The surface this nanobody covered was made of the target's hydrophobic N-terminal stretch and a nearby strand rich in arginine and lysine, with a tyrosine among them. The target was a TNase-like domain-containing protein from Gemmataceae, possibly just one domain of it. Every structure and binding effect described here was computed, and none was measured.

Target sequence: MIPLLYVFALCTAIDGDTLRCGDERVRLARIDSVERGQPGFQEAKDAMRLMIEGKEVRCYVRKREKYGRLLGECGTAETPSLSDAMLDRGLAEPYRGKP

Starting nanobody: DVQLVESGGGLVQAGGSLRLSCAASGFTFGSYAMYWGRQAPGKGREWVSGINSNGDNTAYASSVKGRFTISRDNAKNTLYLQMNNLKPEDTALYYCVKVTITFDDDGNIKAEEEYWGQGTQVTVSS

Structure prediction before any mutation:
């Protein structure tokens, strides 16, 4: 499947692996960040916010999920892969869609 | 040998409509997502819209959503942009864009190549 590029002027962090960009929500497919209510949640959310706040965010979206959330990978000029940045900081784990 | 040739631009009054076309050659058009970009005077290039290879998923910049419609005809190797309710802020050189993405074995984006046409001018007078 060839991803579709979305370019967003304004994004905020919902949590460490999900962005809100205008009326879209974008889930970073490669990572799994700390769930709300667990230790480190706010640290992960804040790290994501600081990487994207006030910056153009480019997302390569592979699908739109059932309730409209976009699934893909995103980056900025300063942080080409938000997923890699979160992994490198220990604020997320690789997504594990296997047994 | 990628070639992207835009046409259909012109001068139009605010509130008017234009339909842009992009003739594509040198690659298997129906296998790629395609995009429209634009560059207003004195500004950088801006993404406008995208459409996936079979045409059933589209994306728009918030500034044009509801006014512009991207479409494609894979049998004719042609990309379209229907622009309605045009505003002076839409004045720009409009480009057809092909973006090539590869993934490494871990699923990371490895390379991104963008091919831009020469553009077609759209001028919206108030």
């Amino acid at each position: 499947m060839i991803p579709l590029l979305y370019v967003f002027a304004l994004c905020t962090a919902i949590d460490g692996d999900t962005l809100r960009c205008g009326d879209e929500r974008v889930r970073l497919a490669r990572i799994d960040s700390v769930e709300r209510g667990q230790p480190g949640f706010q640290e992960a959310k804040d790290a994501m916010r600081l990487m994207i706040e006030g910056k153009e965010v480019r997302c390569y979206v592979r699908k739109r999920e059932k309730y409209g959330r976009l699934l893909g990978e995103c980056g900025t000029a300063e942080t080409p892969s938000l997923s890699d940045a979160m992994l490198d900081r220990g604020l997320a784990e690789p997504y594990r869609g296997k047994p | 040998d990628v070639q992207l040739v835009e046409s259909g631009g012109g001068l139009v009054q605010a509130g008017g409509s234009l339909r842009l076309s992009c003739a594509a050659s040198g690659f298997t058009f129906g296998s790629y997502a395609m995009y429209w970009g634009r560059q207003a005077p004195g500004k950088g290039r801006e993404w406008v819209s995208g459409i996936n290879s079979n045409g059933d998923n589209t994306a728009y910049a918030s500034s044009v959503k509801g006014r512009f419609t991207i479409s494609r005809d894979n049998a004719k190797n042609t990309l379209y942009l229907q622009m309605n309710n045009l505003k002076p802020e839409d004045t720009a050189l409009y480009y057809c864009v092909k973006v090539t993405i590869t993934f490494d074995d871990d699923g990371n984006i490895k390379a991104e190549e963008e091919y831009w046409g020469q553009g077609t001018q759209v001028t919206v007078s108030s």

Numbering runs sequentially along each chain, with no antibody scheme applied. In the starting model, binder Y35, W47, A59 and F103 lay against the target's P3 to V7 stretch. Binder I101, I109 and E112 met target Y60, while E112 and E114 paired with target R58. Binder N108 hydrogen-bonded to target R30, and binder K65 formed a salt bridge with target D23. All mutations were in the binder, and each trial was compared with the baseline, meaning the best design up to that point.

The first trial was N52W+E112F, and the complex was predicted to form far less readily. Binder N52, in CDR2, had only grazed target L4, whereas E112, in CDR3, had made a salt bridge with target R58 and both hydrogen-bonded to and rested against Y60. The variant could not be placed reliably on the target. Either the added bulk or the lost charge might have been responsible.

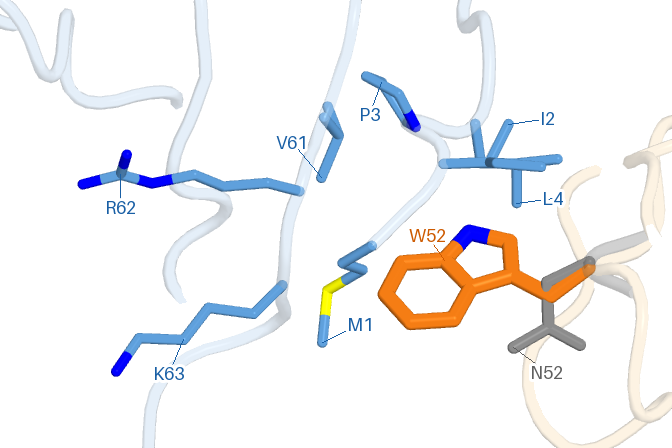
N52W is shown near target M1 to L4 and V61 to K63, with the variant laid onto the earlier pose; in all close-ups the old side chain is gray, the new one orange and the target's residues blue. These views use one predicted model apiece and draw its polar contacts as dashes; a bond that most other predictions lack is treated as absent in the text.

Put simply, S31R+G107K was predicted to leave the binder sticking about as before. Position 31 in CDR1 skimmed target I2 as either serine or arginine, and position 107 in CDR3 traded a faint contact with target R30 for one with R62. Both seemed peripheral enough to accept a positive charge, and neither mutation was kept.

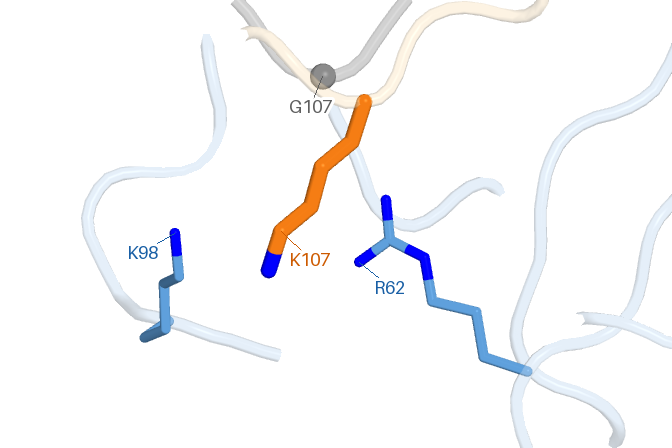
G107K is shown with target R62 and K98.

Next came E112I versus the baseline, and the variant was predicted to bind much more weakly. Isoleucine could offer nonpolar surface to target Y60, but it could neither accept the tyrosine's hydrogen bond nor pair with R58 as glutamate had. No dependable binding pose emerged, which suggested that those polar interactions mattered.

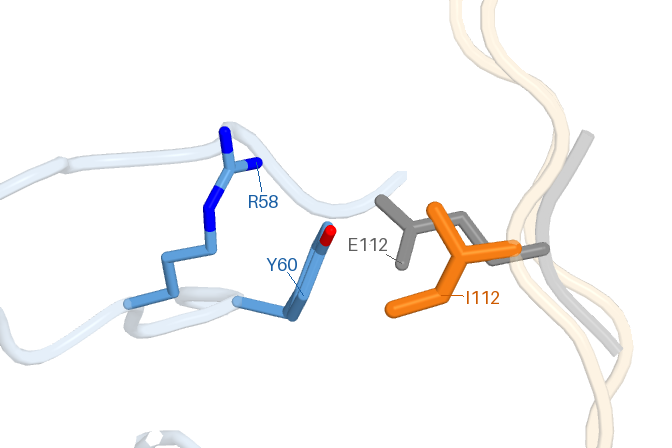
E112I is shown with target R58 and Y60.

When Y35R was introduced, the modelled complex was far weaker. This CDR1 tyrosine had lain against target L4 and L5 and hydrogen-bonded to the L5 backbone. With arginine, the binder's placement became uncertain. A flexible, charged side chain was probably a poor substitute for an aromatic ring beside two leucines.

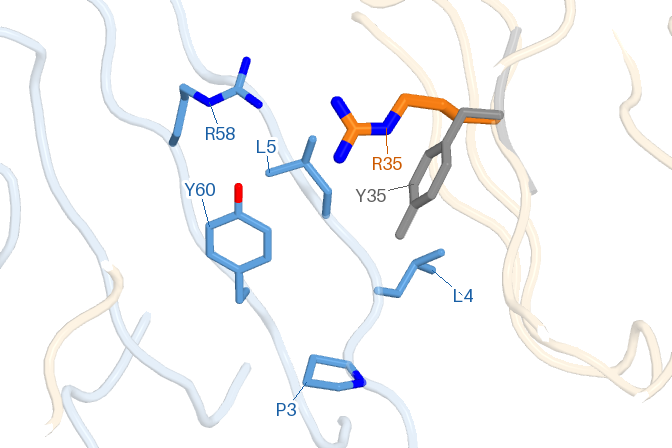
Y35R is shown near target P3, L4, L5, R58 and Y60, with the variant laid onto the earlier pose.

D106S in CDR3 had a roughly neutral influence on predicted binding. The aspartate had been only marginally in touch with target R30, and serine made no lasting target contact. An acid near an arginine apparently contributed little when the two hardly met. The baseline stayed as it was.

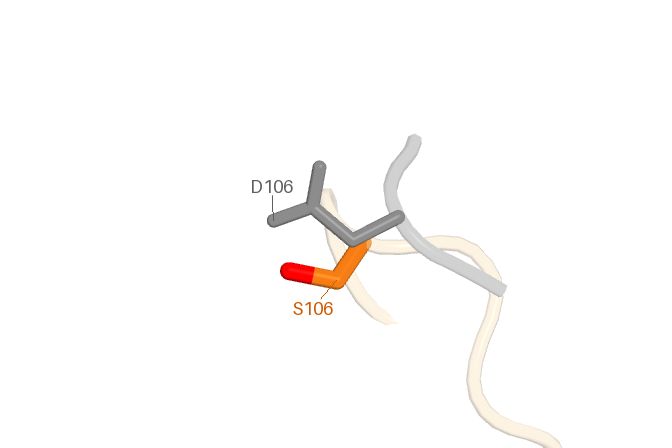
D106S is shown with no target residue close enough to be drawn.

E112F on its own came out as a large predicted impairment. Phenylalanine might in principle stack with target Y60, but it removed the carboxylate that had engaged both that residue and R58, and the model found no convincing pose. This mutation was therefore sufficient for a loss like the first trial's, leaving the effect of N52W unknown.

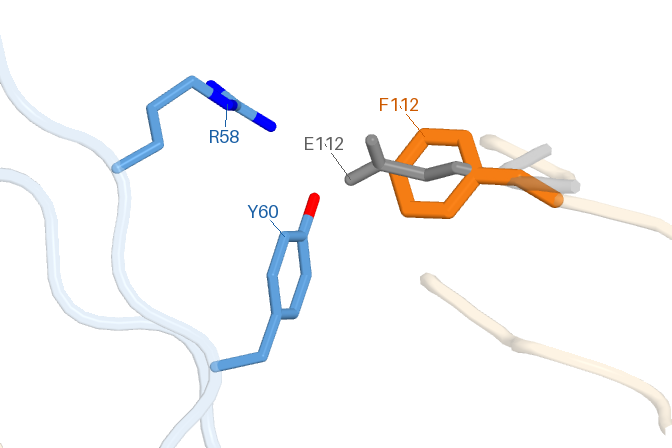
E112F is shown beside target R58 and Y60, with the variant laid onto the earlier pose.

With E114K, the complex was expected to form less readily. This second CDR3 glutamate had also made a salt bridge with target R58. Lysine removed that pairing and put a positive charge near the arginine, and the variant had no well-defined pose. The lost attraction, added repulsion or both could have accounted for the drop.

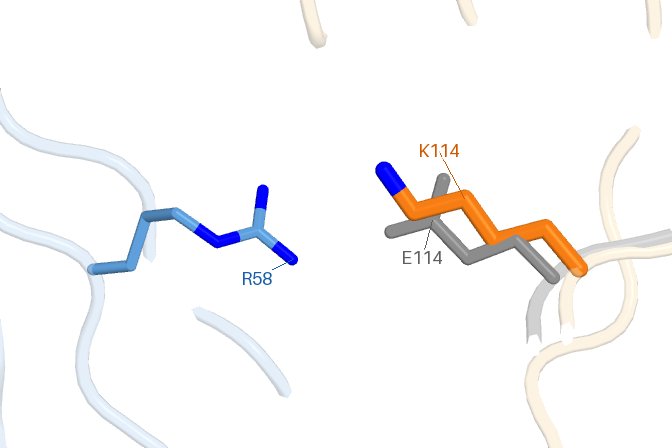
E114K is shown with target R58.

The CDR2 pair I51F+A59S made the binder stick far less tightly in the prediction. Binder I51 had just brushed target L4, while A59 had nestled against L4 and Y6. The variant did not settle into a trustworthy pose. A hydroxyl may have been unwelcome in that nonpolar contact, or phenylalanine may have disturbed the nanobody's own packing, but the trial could not separate the two.

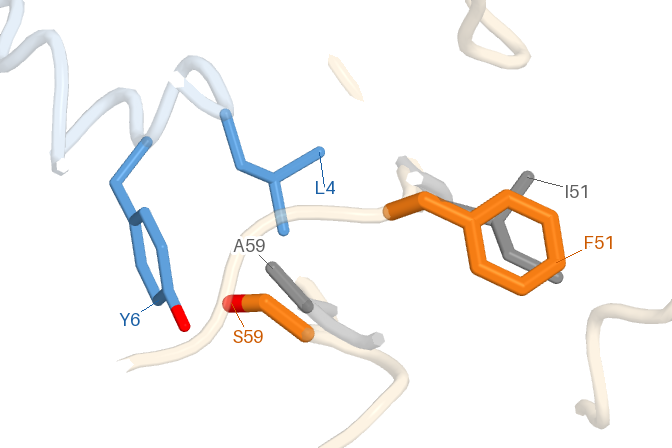
I51F and A59S are shown near target L4 and Y6, with the variant laid onto the earlier pose.

The Y32D variant and the baseline were predicted to bind about the same. Tyrosine and aspartate at this CDR1 position each made only glancing contact with target I2. At that stage the ring seemed to have little binding contribution to lose, and the mutation was not carried forward.

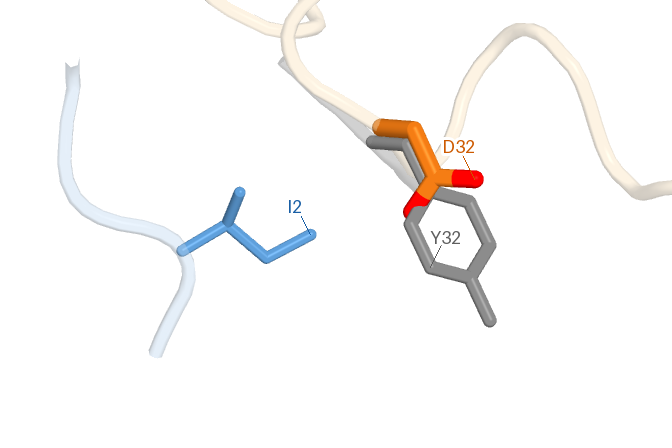
Y32D is shown with target I2.

Once N57M was introduced, the predicted complex was tighter. The CDR2 asparagine had hardly reached target L4 and Y6, but methionine settled against Y6 and K63. Its longer, flexible, nonpolar side chain plausibly suited both the aromatic ring and the hydrocarbon portion of the lysine. N57M became part of the baseline.

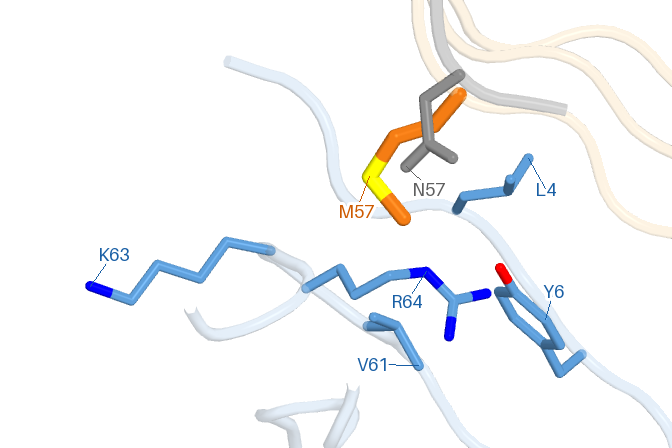
N57M is shown with target L4, Y6, V61, K63 and R64.

D56H+A59V, also in CDR2, strongly disfavored binding in the model. Binder D56 had made no consistent target contact, A59 had sat against target Y6, and the double mutant could not be positioned with confidence. Both pairs that replaced A59 had now fared badly, so space there may have been limited to a methyl group. That remained tentative, since A59 was never changed alone.

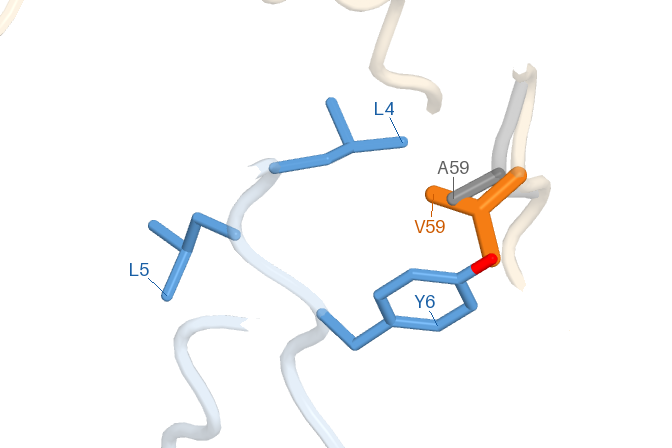
A59V is shown near target L4, L5 and Y6, with the variant laid onto the earlier pose.

For I101L in CDR3, the prediction was a probable improvement. Isoleucine had leaned on target Y60, and leucine kept that contact while also reaching P3. The two side chains are isomers, so the benefit likely came from shape, with leucine's branch sitting farther from the backbone. I101L joined N57M in the baseline.

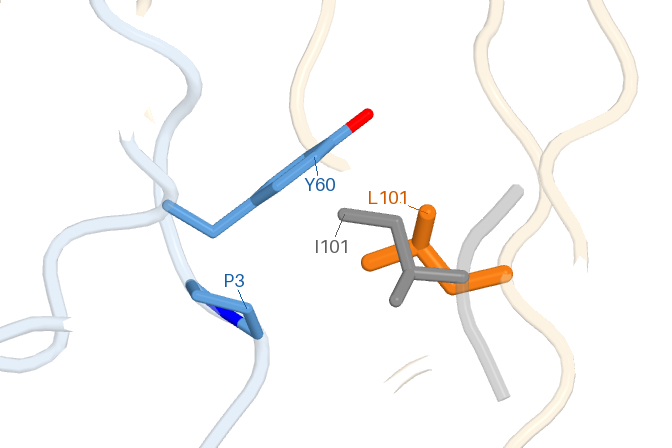
I101L is shown with target P3 and Y60.

After E114S, the complex was predicted to form much less readily. The salt bridge with target R58 disappeared, serine found no stable contact of its own, and binder E112 lost its close packing with target Y60. Because serine is neutral, repulsion was not needed to explain a loss here. The missing acid was the feature shared with E114K.

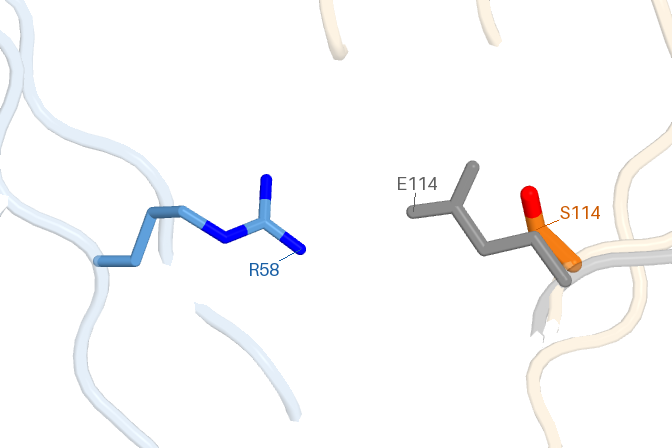
E114S is shown with target R58.

The combination N54D+V99Y was expected to make the binder hold the target more tightly. Position 54 in CDR2 had no regular target contact before or after. In CDR3, V99 had only skirted target Y60, whereas Y99 lay against I2, L5 and Y60 and hydrogen-bonded to the backbone of P3 and L5.

The surrounding contacts shifted too. Binder Y32 gained contact with target I2 and binder W47 gained a hydrogen bond to the L5 backbone, while binder Y35 gave up its own bond to that backbone and its contact with L4. The structure pointed to Y99 filling space between the two target segments, although neither mutation was tested alone. Both entered the baseline.

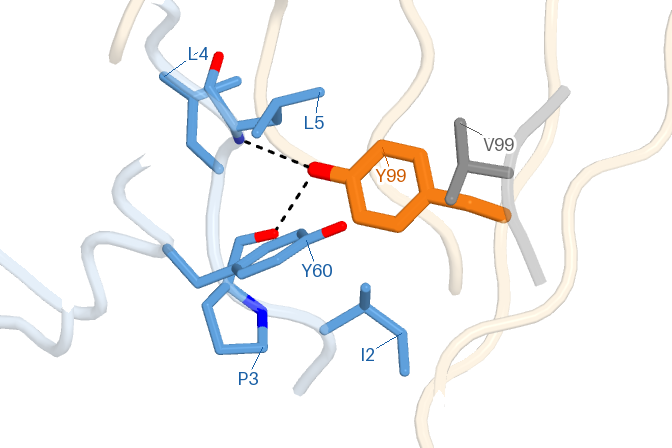
V99Y is shown with target I2, P3, L4, L5 and Y60.

Set against that baseline, the A33R variant was predicted to bind far more weakly. The small CDR1 alanine had been tucked against target I2, and with arginine no credible pose was found. A long, charged side chain probably could not be accommodated so close to the hydrophobic N-terminus.

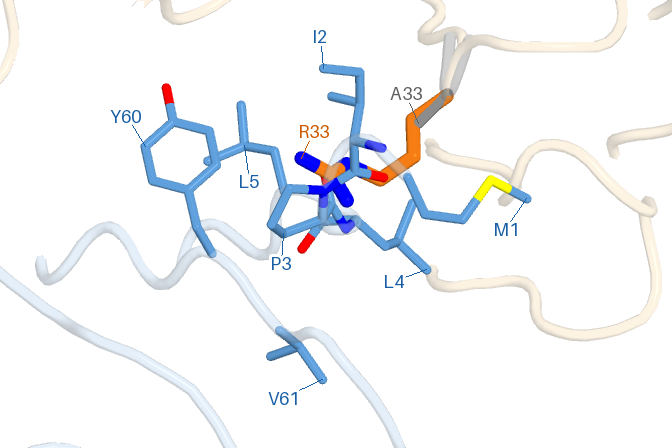
A33R is shown near target M1 to L5, Y60 and V61, with the variant laid onto the earlier pose.

When E112W was introduced, the computed complex was weaker. Tryptophan did rest against target Y60, but the hydrogen bond to it and the salt bridge with R58 were gone. Binder Y32 also lost contact with target I2, and binder Y99 with target Y60. As with isoleucine and phenylalanine, nonpolar surface apparently could not replace the carboxylate.

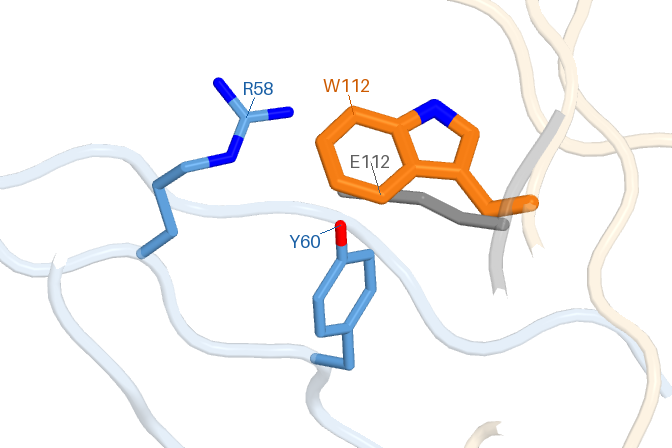
E112W is shown with target R58 and Y60.

The best design overall carried N54D+N57M+V99Y+I101L. It was predicted to bind far better than the starting nanobody, though its modelled interface was only moderately confident.

Final sequence: DVQLVESGGGLVQAGGSLRLSCAASGFTFGSYAMYWGRQAPGKGREWVSGINSDGDMTAYASSVKGRFTISRDNAKNTLYLQMNNLKPEDTALYYCVKYTLTFDDDGNIKAEEEYWGQGTQVTVSS

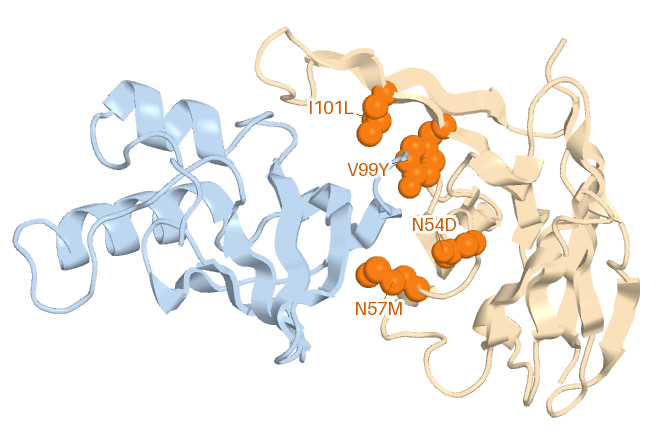
The whole final complex is shown with the target in pale blue, the binder in pale orange and the side chains that differ from the start as orange spheres.

For this target, the predictions favored a close, mostly nonpolar fit along the I2 to V7 stretch. On the binder, that meant methionine at 57 reaching target L4, Y6 and K63, and leucine at 101 bridging the N-terminus and target Y60. Tyrosine at 99, gained together with N54D, added both ring contacts and backbone hydrogen bonds. The aromatic at 35 and the alanine at 33 were best left in place, as was, less certainly, the alanine at 59. Binder W47, F103, N108 and I109 also contributed contacts but were never varied.

At target R58, the predictions favored keeping both binder glutamates, 112 and 114, with the former also hydrogen-bonding to target Y60. The changes to avoid were hydrophobic replacements at 112, loss of the acid at 114, and arginine at 33 or 35 beside the hydrophobic stretch. Changes at binder positions 31, 32, 106 and 107, made when those residues scarcely met the target, left predicted binding about where it was.